Target, an antibiotic biosynthesis monooxygenase from Terriglobia: MIVLKVDMVVKPGTEEKCREYIHILQENSRQEPGCMLYIGHQSTEDSRKFMFYEQYRDHAALEAHRNAPYFQQYVNAGLDTIMEERSRDLYRAVE
Starting nanobody, numbered sequentially along the chain: QVQLVETGGGLVQAGGSLRLSCAASGNIFEFENLGWYRQAPGKQRELVAAIQSGGRLIYADSVQGRFTISRDNAKNAVYLQMNSLTPEDTAVYFCNAQAWEGGNRNRQKFYWGQGTQVTVSS

All structures and outcomes here were computed by a structure prediction model; none has been confirmed by experiment.

## Round 1

This round combined R56D and I58F in CDR2 with R107H in CDR3. Predicted affinity fell, and the starting design stayed as the working design. Before the changes, R56 lay at the edge of the target's N67 and Q72, I58 lay near Q72 and N76, and R107 packed against S87. The model could not place the variant with confidence, so its contacts cannot show which change did the harm.

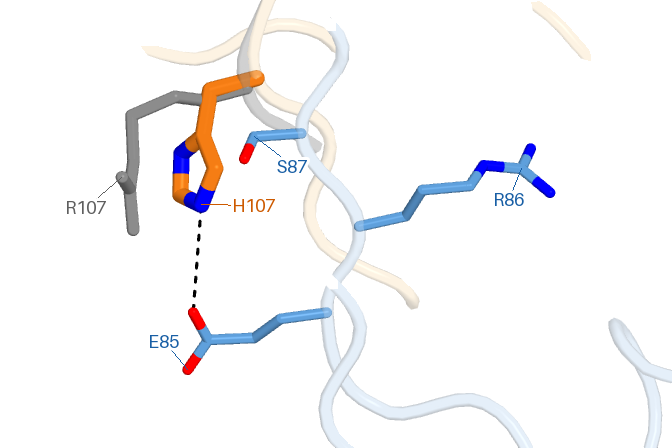
R107H, with the target's E85, R86 and S87 in blue, the old side chain in gray and the new one in orange. Here and below, any dashes link polar atoms that lie close in one sampled model; the description keeps to bonds found in a majority of the models.

## Round 2

E32D in CDR1 was joined with N106S + F110Y in CDR3. The result was less likely to bind, by the model, and was set aside. The binder shifted on the target. D32 formed salt bridges with R66 and R88, where E32 had used R86 and R88, and the backbone pairing of residue 106 moved from R88 to L90. Y110 gained a hydrogen bond to D80 but no longer packed on E84, while Q108 lost its hydrogen bonds to R86. With gains and losses so mixed, no single change can be blamed.

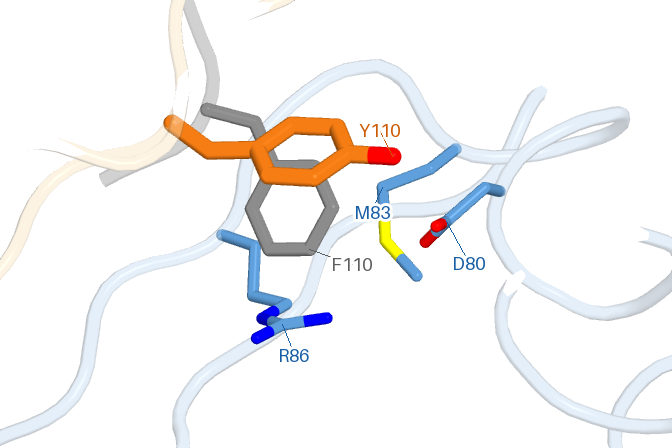
F110Y, with the old binder laid onto the new pose and the target's D80, M83 and R86 shown.

## Round 3

The changes were R56E in CDR2 and N106Q + K109N in CDR3, made again on the starting design. The modelled interaction got stronger, and this became the working design. E56 made a hydrogen bond to the target's Q72, Q106 paired through its backbone with L90 instead of R88, and N109 sat loosely near R86 and S87. E32 exchanged its salt bridge with R88 for one with R66, though it also came close to the like-charged E63. The new charge pair with R66 may have helped, but the three changes cannot be separated.

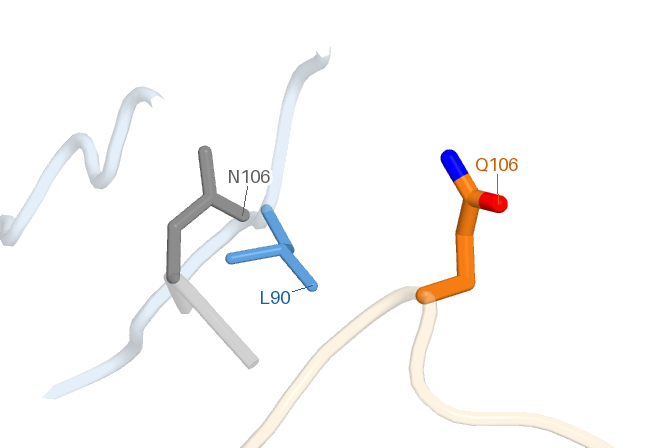
N106Q, with the old binder laid onto the new pose and the target's L90 shown.

## Round 4

E32A in CDR1 was paired with Q108E in CDR3. The variant was far inferior by the score, and the working design was kept. E32 had been packing on the target's R66 and forming a salt bridge with it; Q108 had paired with R88 through its backbone, with a further hydrogen bond and packing there. No reliable placement came back for the variant. Alanine cannot replace the charge facing R66, which probably hurt, whereas a glutamate near R88 looks reasonable on charge alone. The share of each change remains open.

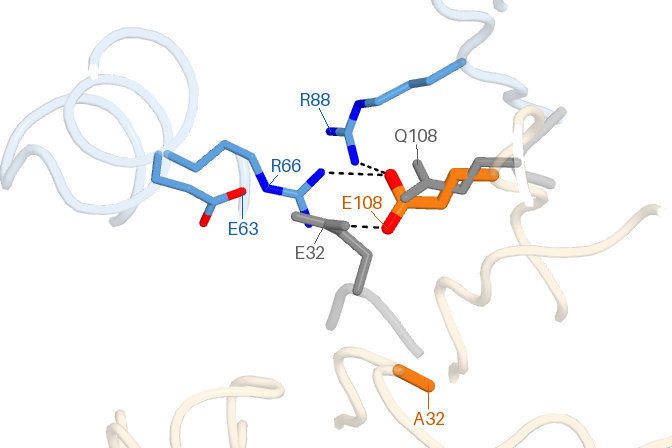
Q108E and E32A, with the target's E63, R66 and R88 shown.

## Round 5

Q106S was the only change, in the middle of CDR3. Predicted affinity rose, and the serine was carried forward. Residue 106 kept its backbone pairing with the target's L90, and Q98 regained a hydrogen bond to D80. Since the side chain at 106 made no listed contact of its own, the smaller serine may simply have fitted more easily beside L90.

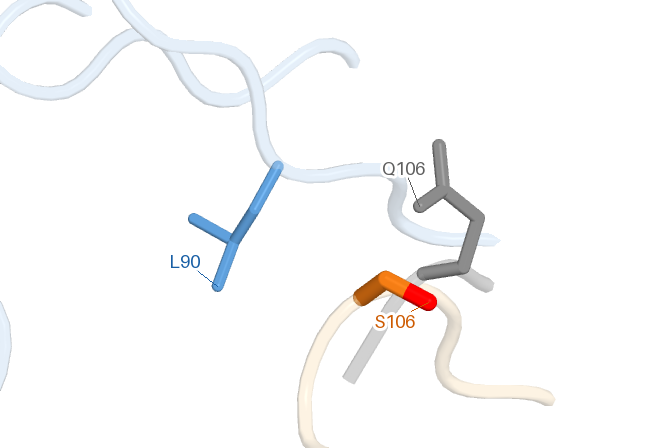
Q106S, with the target's L90 shown.

## Round 6

N33S in CDR1 came with E56R in CDR2, which restored the original arginine. By the model, the pair was much more likely to bind, and both changes entered the working design. N33 had only grazed the target's N76, and S33 made no steady contact. E56 had no lasting contact either, while R56 lay loosely near R66, N67 and Q72. E32 was also no longer crowded by the like-charged E63. These small differences do not account for so large a gain, and the credit cannot be divided.

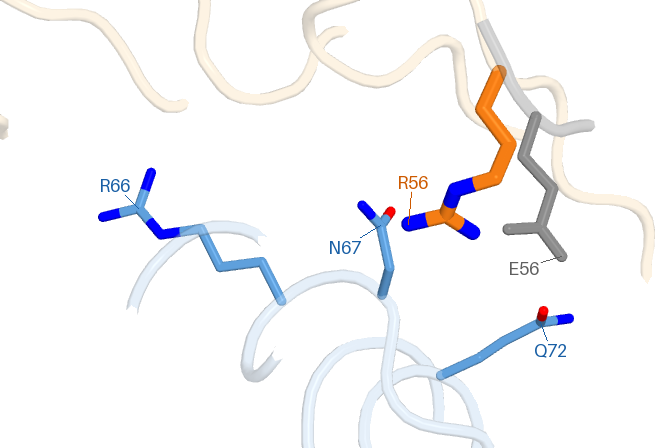
E56R, with the target's R66, N67 and Q72 shown.

## Round 7

G54S in CDR2 was tried with S106N in CDR3. Predicted affinity dropped sharply, so neither was kept. S54 just reached the target's N67, and N106 held the same backbone pairing with L90 as S106. R56 and R107 even gained hydrogen bonds, to the backbone of N67 and to S87, while R45 came close to the like-charged K11. That last contact is unfavorable but seems too minor to explain the fall.

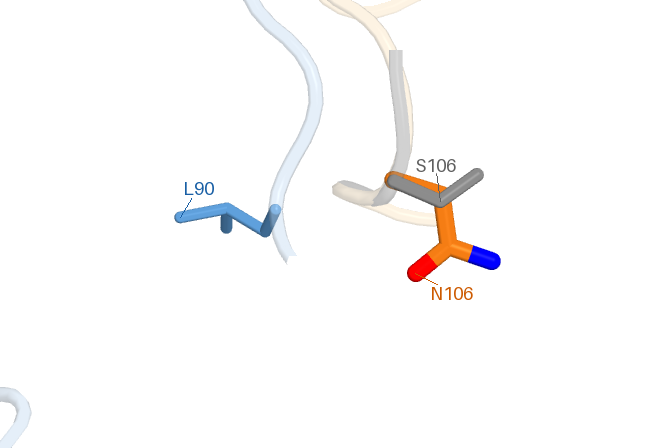
S106N, with the target's L90 shown.

## Round 8

Three CDR3 residues changed together: S106T + N109H + F110T. The modelled interaction became far weaker, and the working design stood. T106 retained the backbone pairing with the target's L90, and H109 packed on S87. T110 kept its backbone pairing with R86 and its packing on M83 and R86, but lost contact with D80. W112 also lost its hydrogen bond to the backbone of M83. Replacing a large aromatic ring with a small side chain probably cost packing, although the other two changes may have contributed.

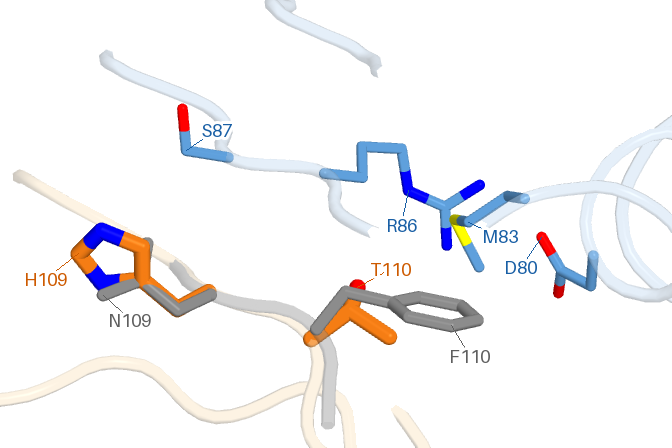
F110T and N109H, with the target's D80, M83, R86 and S87 shown.

## Round 9

The changes were R105G + N109Q + F110L, again in CDR3. The variant was inferior by the score and was dropped. R105 had sat near the like-charged R66 of the target; G105 removed that clash and brushed L90. Q109 stayed at the edge of R86 and S87, as N109 had. L110 still packed on M83 and R86 but not on D80. Leucine is greasy but lacks the aromatic ring, which may be part of the loss.

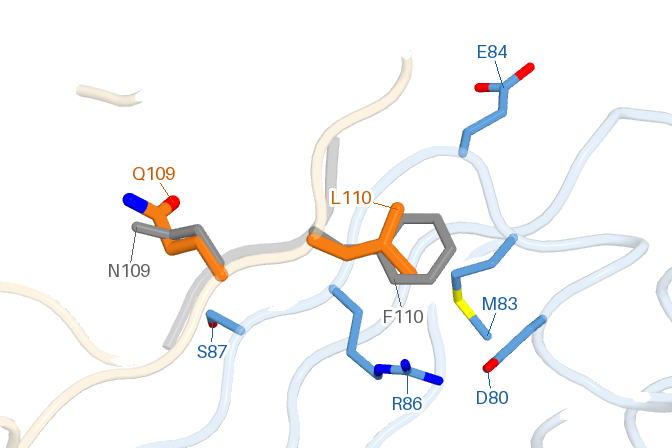
F110L and N109Q, with the target's D80, M83, E84, R86 and S87 shown.

## Round 10

Y59S in CDR2 was combined with Q98R + R105Y in CDR3. Predicted affinity fell steeply, and the working design remained. Y59 had no steady contact with the target, Q98 hydrogen-bonded to D80 and R86, and R105 lay near R66. The variant's pose was too uncertain to read. An arginine at 98 would bring positive charge towards R86, a plausible source of repulsion, but the round does not isolate it.

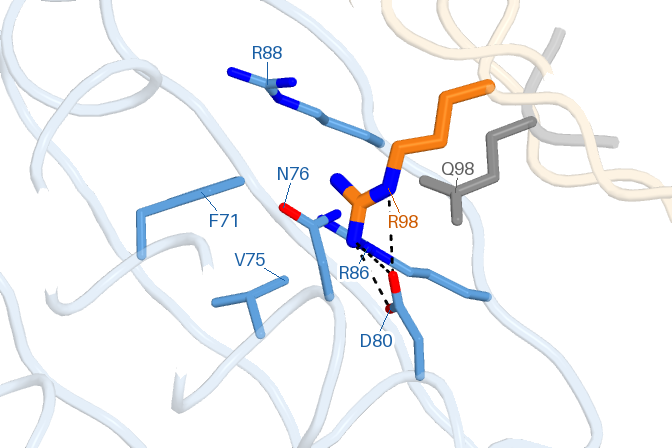
Q98R, with the target's F71, V75, N76, D80, R86 and R88 shown.

## Round 11

Q52N was made alone, in CDR2. Predicted affinity was essentially unchanged, and the working design kept its glutamine. Q52 had only touched the edge of the target's N76, whereas N52 formed a hydrogen bond to N67. S33 gained a hydrogen bond to N76, but I58 stopped packing there. The gains and losses may roughly have cancelled, as both side chains are polar amides.

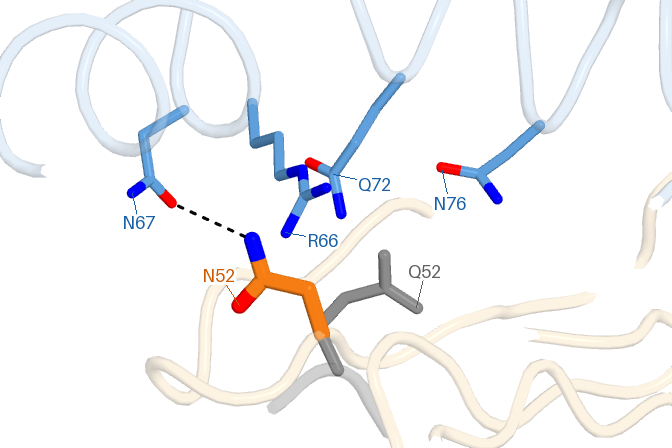
Q52N, with the target's R66, N67, Q72 and N76 shown.

## Round 12

R56Q, also in CDR2, was tested by itself. The model scored it about level with the working design, which was left as it was. R56 had rested loosely by the target's R66, N67 and Q72; Q56 made a hydrogen bond to Q72. R105 also moved out of range of the like-charged R66. A positive charge at 56 therefore seems unnecessary, though a polar side chain is tolerated.

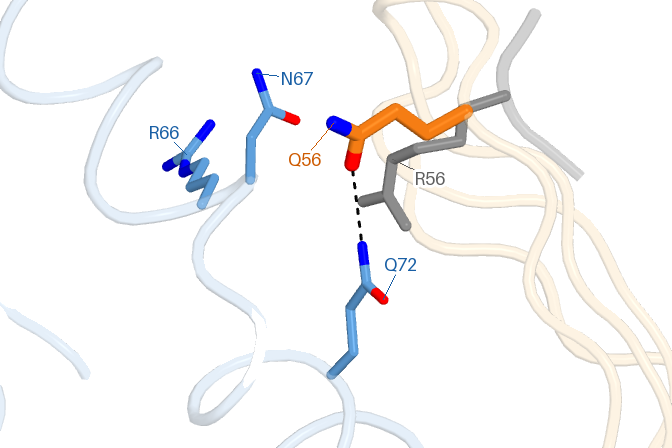
R56Q, with the target's R66, N67 and Q72 shown.

## Round 13

CDR3 took R107Y + N109D + F110D. The variant was much less likely to bind, by the model, and was rejected. In the working design R107 packed on the target's D89 and formed a salt bridge with it, and F110 packed on D80, M83 and R86. The new pose could not be trusted. Tyrosine cannot supply the charge that met D89, and aspartate at 110 would put a negative charge near D80, so either could have contributed.

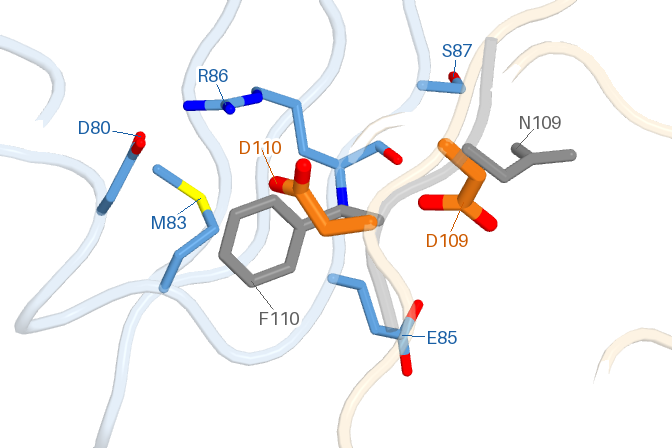
F110D and N109D, with the variant laid onto the earlier design's pose and the target's D80, M83, E85, R86 and S87 shown.

## Round 14

Q108I stood alone in this round. The modelled interaction weakened greatly, and Q108 was retained. Q108 had paired with the target's R88 through its backbone, along with a hydrogen bond and packing. I108 paired with and packed on R86 instead, without that additional hydrogen bond. E32 switched from R66 to salt bridges with R86 and R88, and Y37 lost its hydrogen bond to D80. A nonpolar side chain is probably a poor match for this arginine-rich strand.

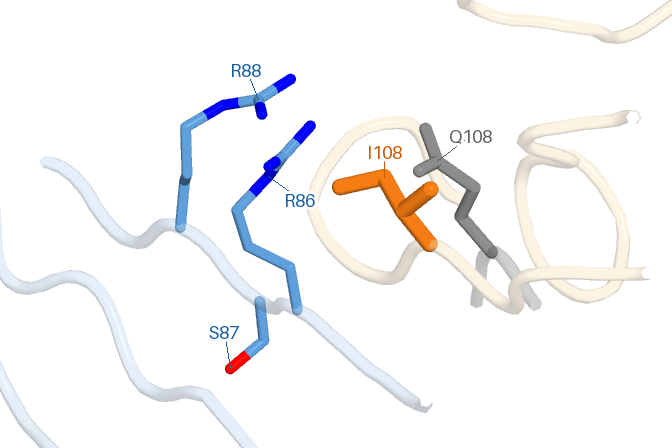
Q108I, with the old binder laid onto the new pose and the target's R86, S87 and R88 shown.

## Round 15

E32D in CDR1 was joined with Q98M + R105H in CDR3. Predicted affinity was far lower, and nothing was carried forward. D32 kept the salt bridge with the target's R66 but not the packing. M98 gave up the hydrogen bonds to D80 and R86 and packed on R88, while H105 only brushed L90. Methionine's inability to replace those polar contacts is a likely factor, but not an isolated one.

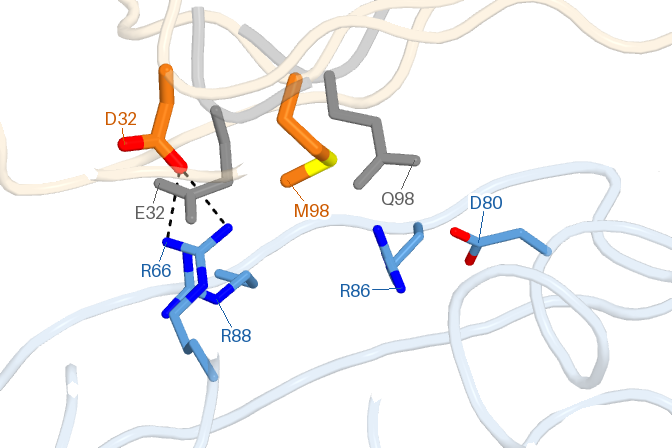
Q98M and E32D, with the target's R66, D80, R86 and R88 shown.

## Round 16

Q52Y + R56Y in CDR2 came with S106A in CDR3. The variant was inferior by the score, and the working design held. Y52 packed on the target's N76 and hydrogen-bonded to its backbone and to D80; Y56 packed on Q72 and N76. A106 preserved the pairing with L90. In exchange, Y37 lost its hydrogen bonds to the backbone of N76 and the side chain of D80, and E32 no longer packed on R66. The bulky new rings may have displaced better contacts.

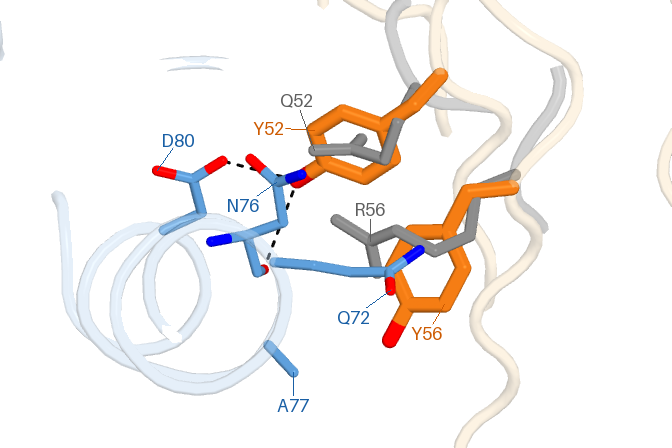
R56Y and Q52Y, with the old binder laid onto the new pose and the target's Q72, N76, A77 and D80 shown.

## Round 17

Q98D was a single change in CDR3. It made binding much less likely, by the model, and Q98 was kept. Q98 had hydrogen-bonded to the target's D80 and R86. D98 formed salt bridges with R86 and R88 but lost the bond to D80. Repulsion between two negative side chains, D98 and D80, may have outweighed the new charge pairs.

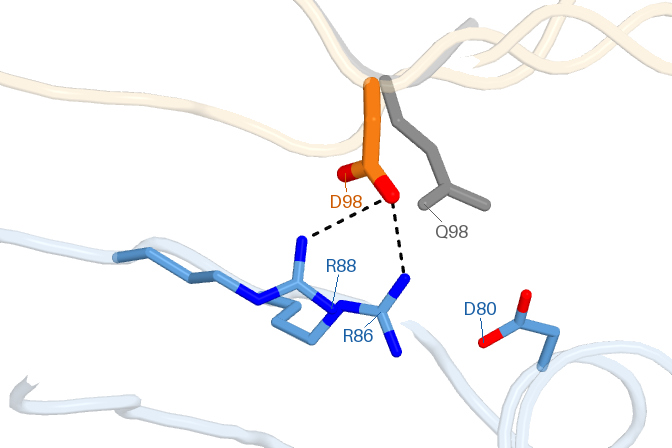
Q98D, with the target's D80, R86 and R88 shown.

## Round 18

S106N returned, this time without G54S. Predicted affinity again fell sharply, and S106 stayed. The backbone pairing with the target's L90 survived, R107 gained a hydrogen bond to S87, and R105 moved away from the like-charged R66. The contacts look no worse, so they do not explain the result. The round does show that asparagine at 106 is costly on its own, by the model.

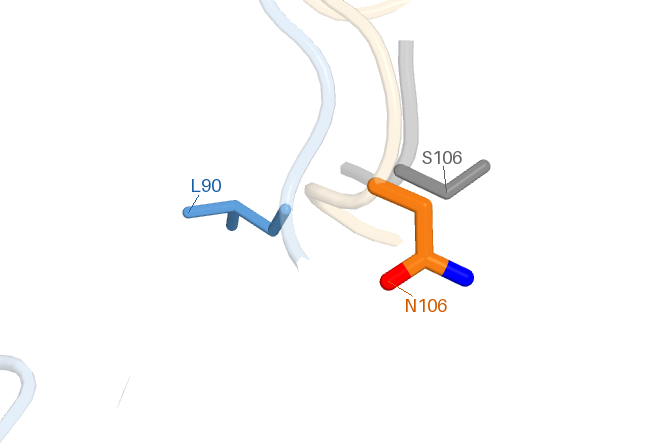
S106N, with the target's L90 shown.

## Round 19

F110Y was tried alone near the end of CDR3. The modelled interaction was far weaker, and the phenylalanine remained. F110 had packed on the target's D80, M83 and R86 and paired with R86 through its backbone. The variant's placement was not dependable. Tyrosine keeps the ring but adds a polar hydroxyl, which may be unwelcome in this packed spot.

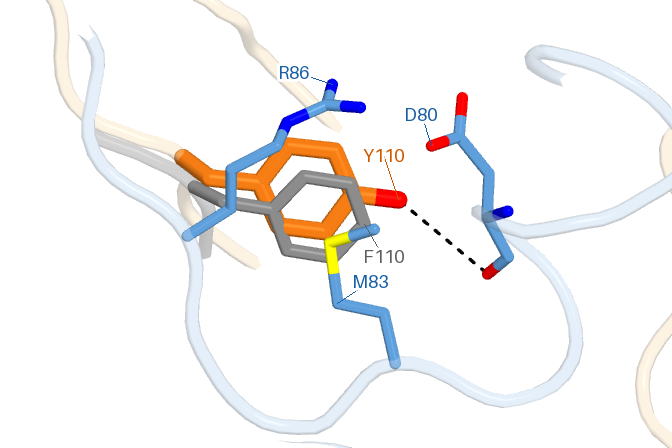
F110Y, with the target's D80, M83 and R86 shown.

## Final design

The best design was the one set in round 6. It differs from the start by N33S, N106S and K109N, and its predicted affinity was far higher.

Final nanobody: QVQLVETGGGLVQAGGSLRLSCAASGNIFEFESLGWYRQAPGKQRELVAAIQSGGRLIYADSVQGRFTISRDNAKNAVYLQMNSLTPEDTAVYFCNAQAWEGGNRSRQNFYWGQGTQVTVSS

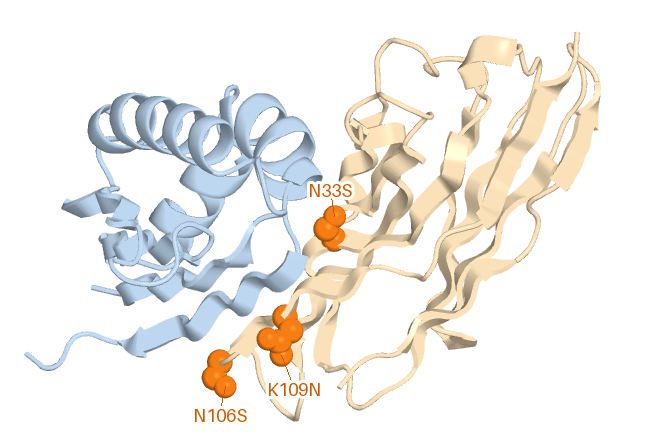
The whole final complex, with the target in pale blue, the binder in pale orange and the side chains that differ from the start as orange spheres.

## What this target favors

The predictions favor a CDR3 that runs along the target's strand from R86 to L90, pairing through its backbone. Within it, position 110 wants phenylalanine: tyrosine alone was far worse, and leucine, threonine and aspartate all appeared in losing combinations. Position 108 wants a polar side chain that can hydrogen-bond to R88; isoleucine alone was far worse, and glutamate remains untested by itself. Position 98 wants a neutral, polar glutamine between D80 and R86. Aspartate failed there alone, and arginine and methionine failed in company.

Position 106 favors serine over glutamine and, strongly, over asparagine, although the contacts do not show why. Alanine and threonine were tried there only alongside other changes. A positive charge at 107 suits D89, and a negative charge at 32 suits R66, but neither position was tested in isolation.

CDR2 is more forgiving. Asparagine at 52 and glutamine at 56 each left the prediction about level, while tyrosines at both, together with S106A, did worse despite adding contacts. The things to avoid are a nonpolar side chain at 108, a negative charge beside D80, and the assumption that more contacts mean a better predicted binder.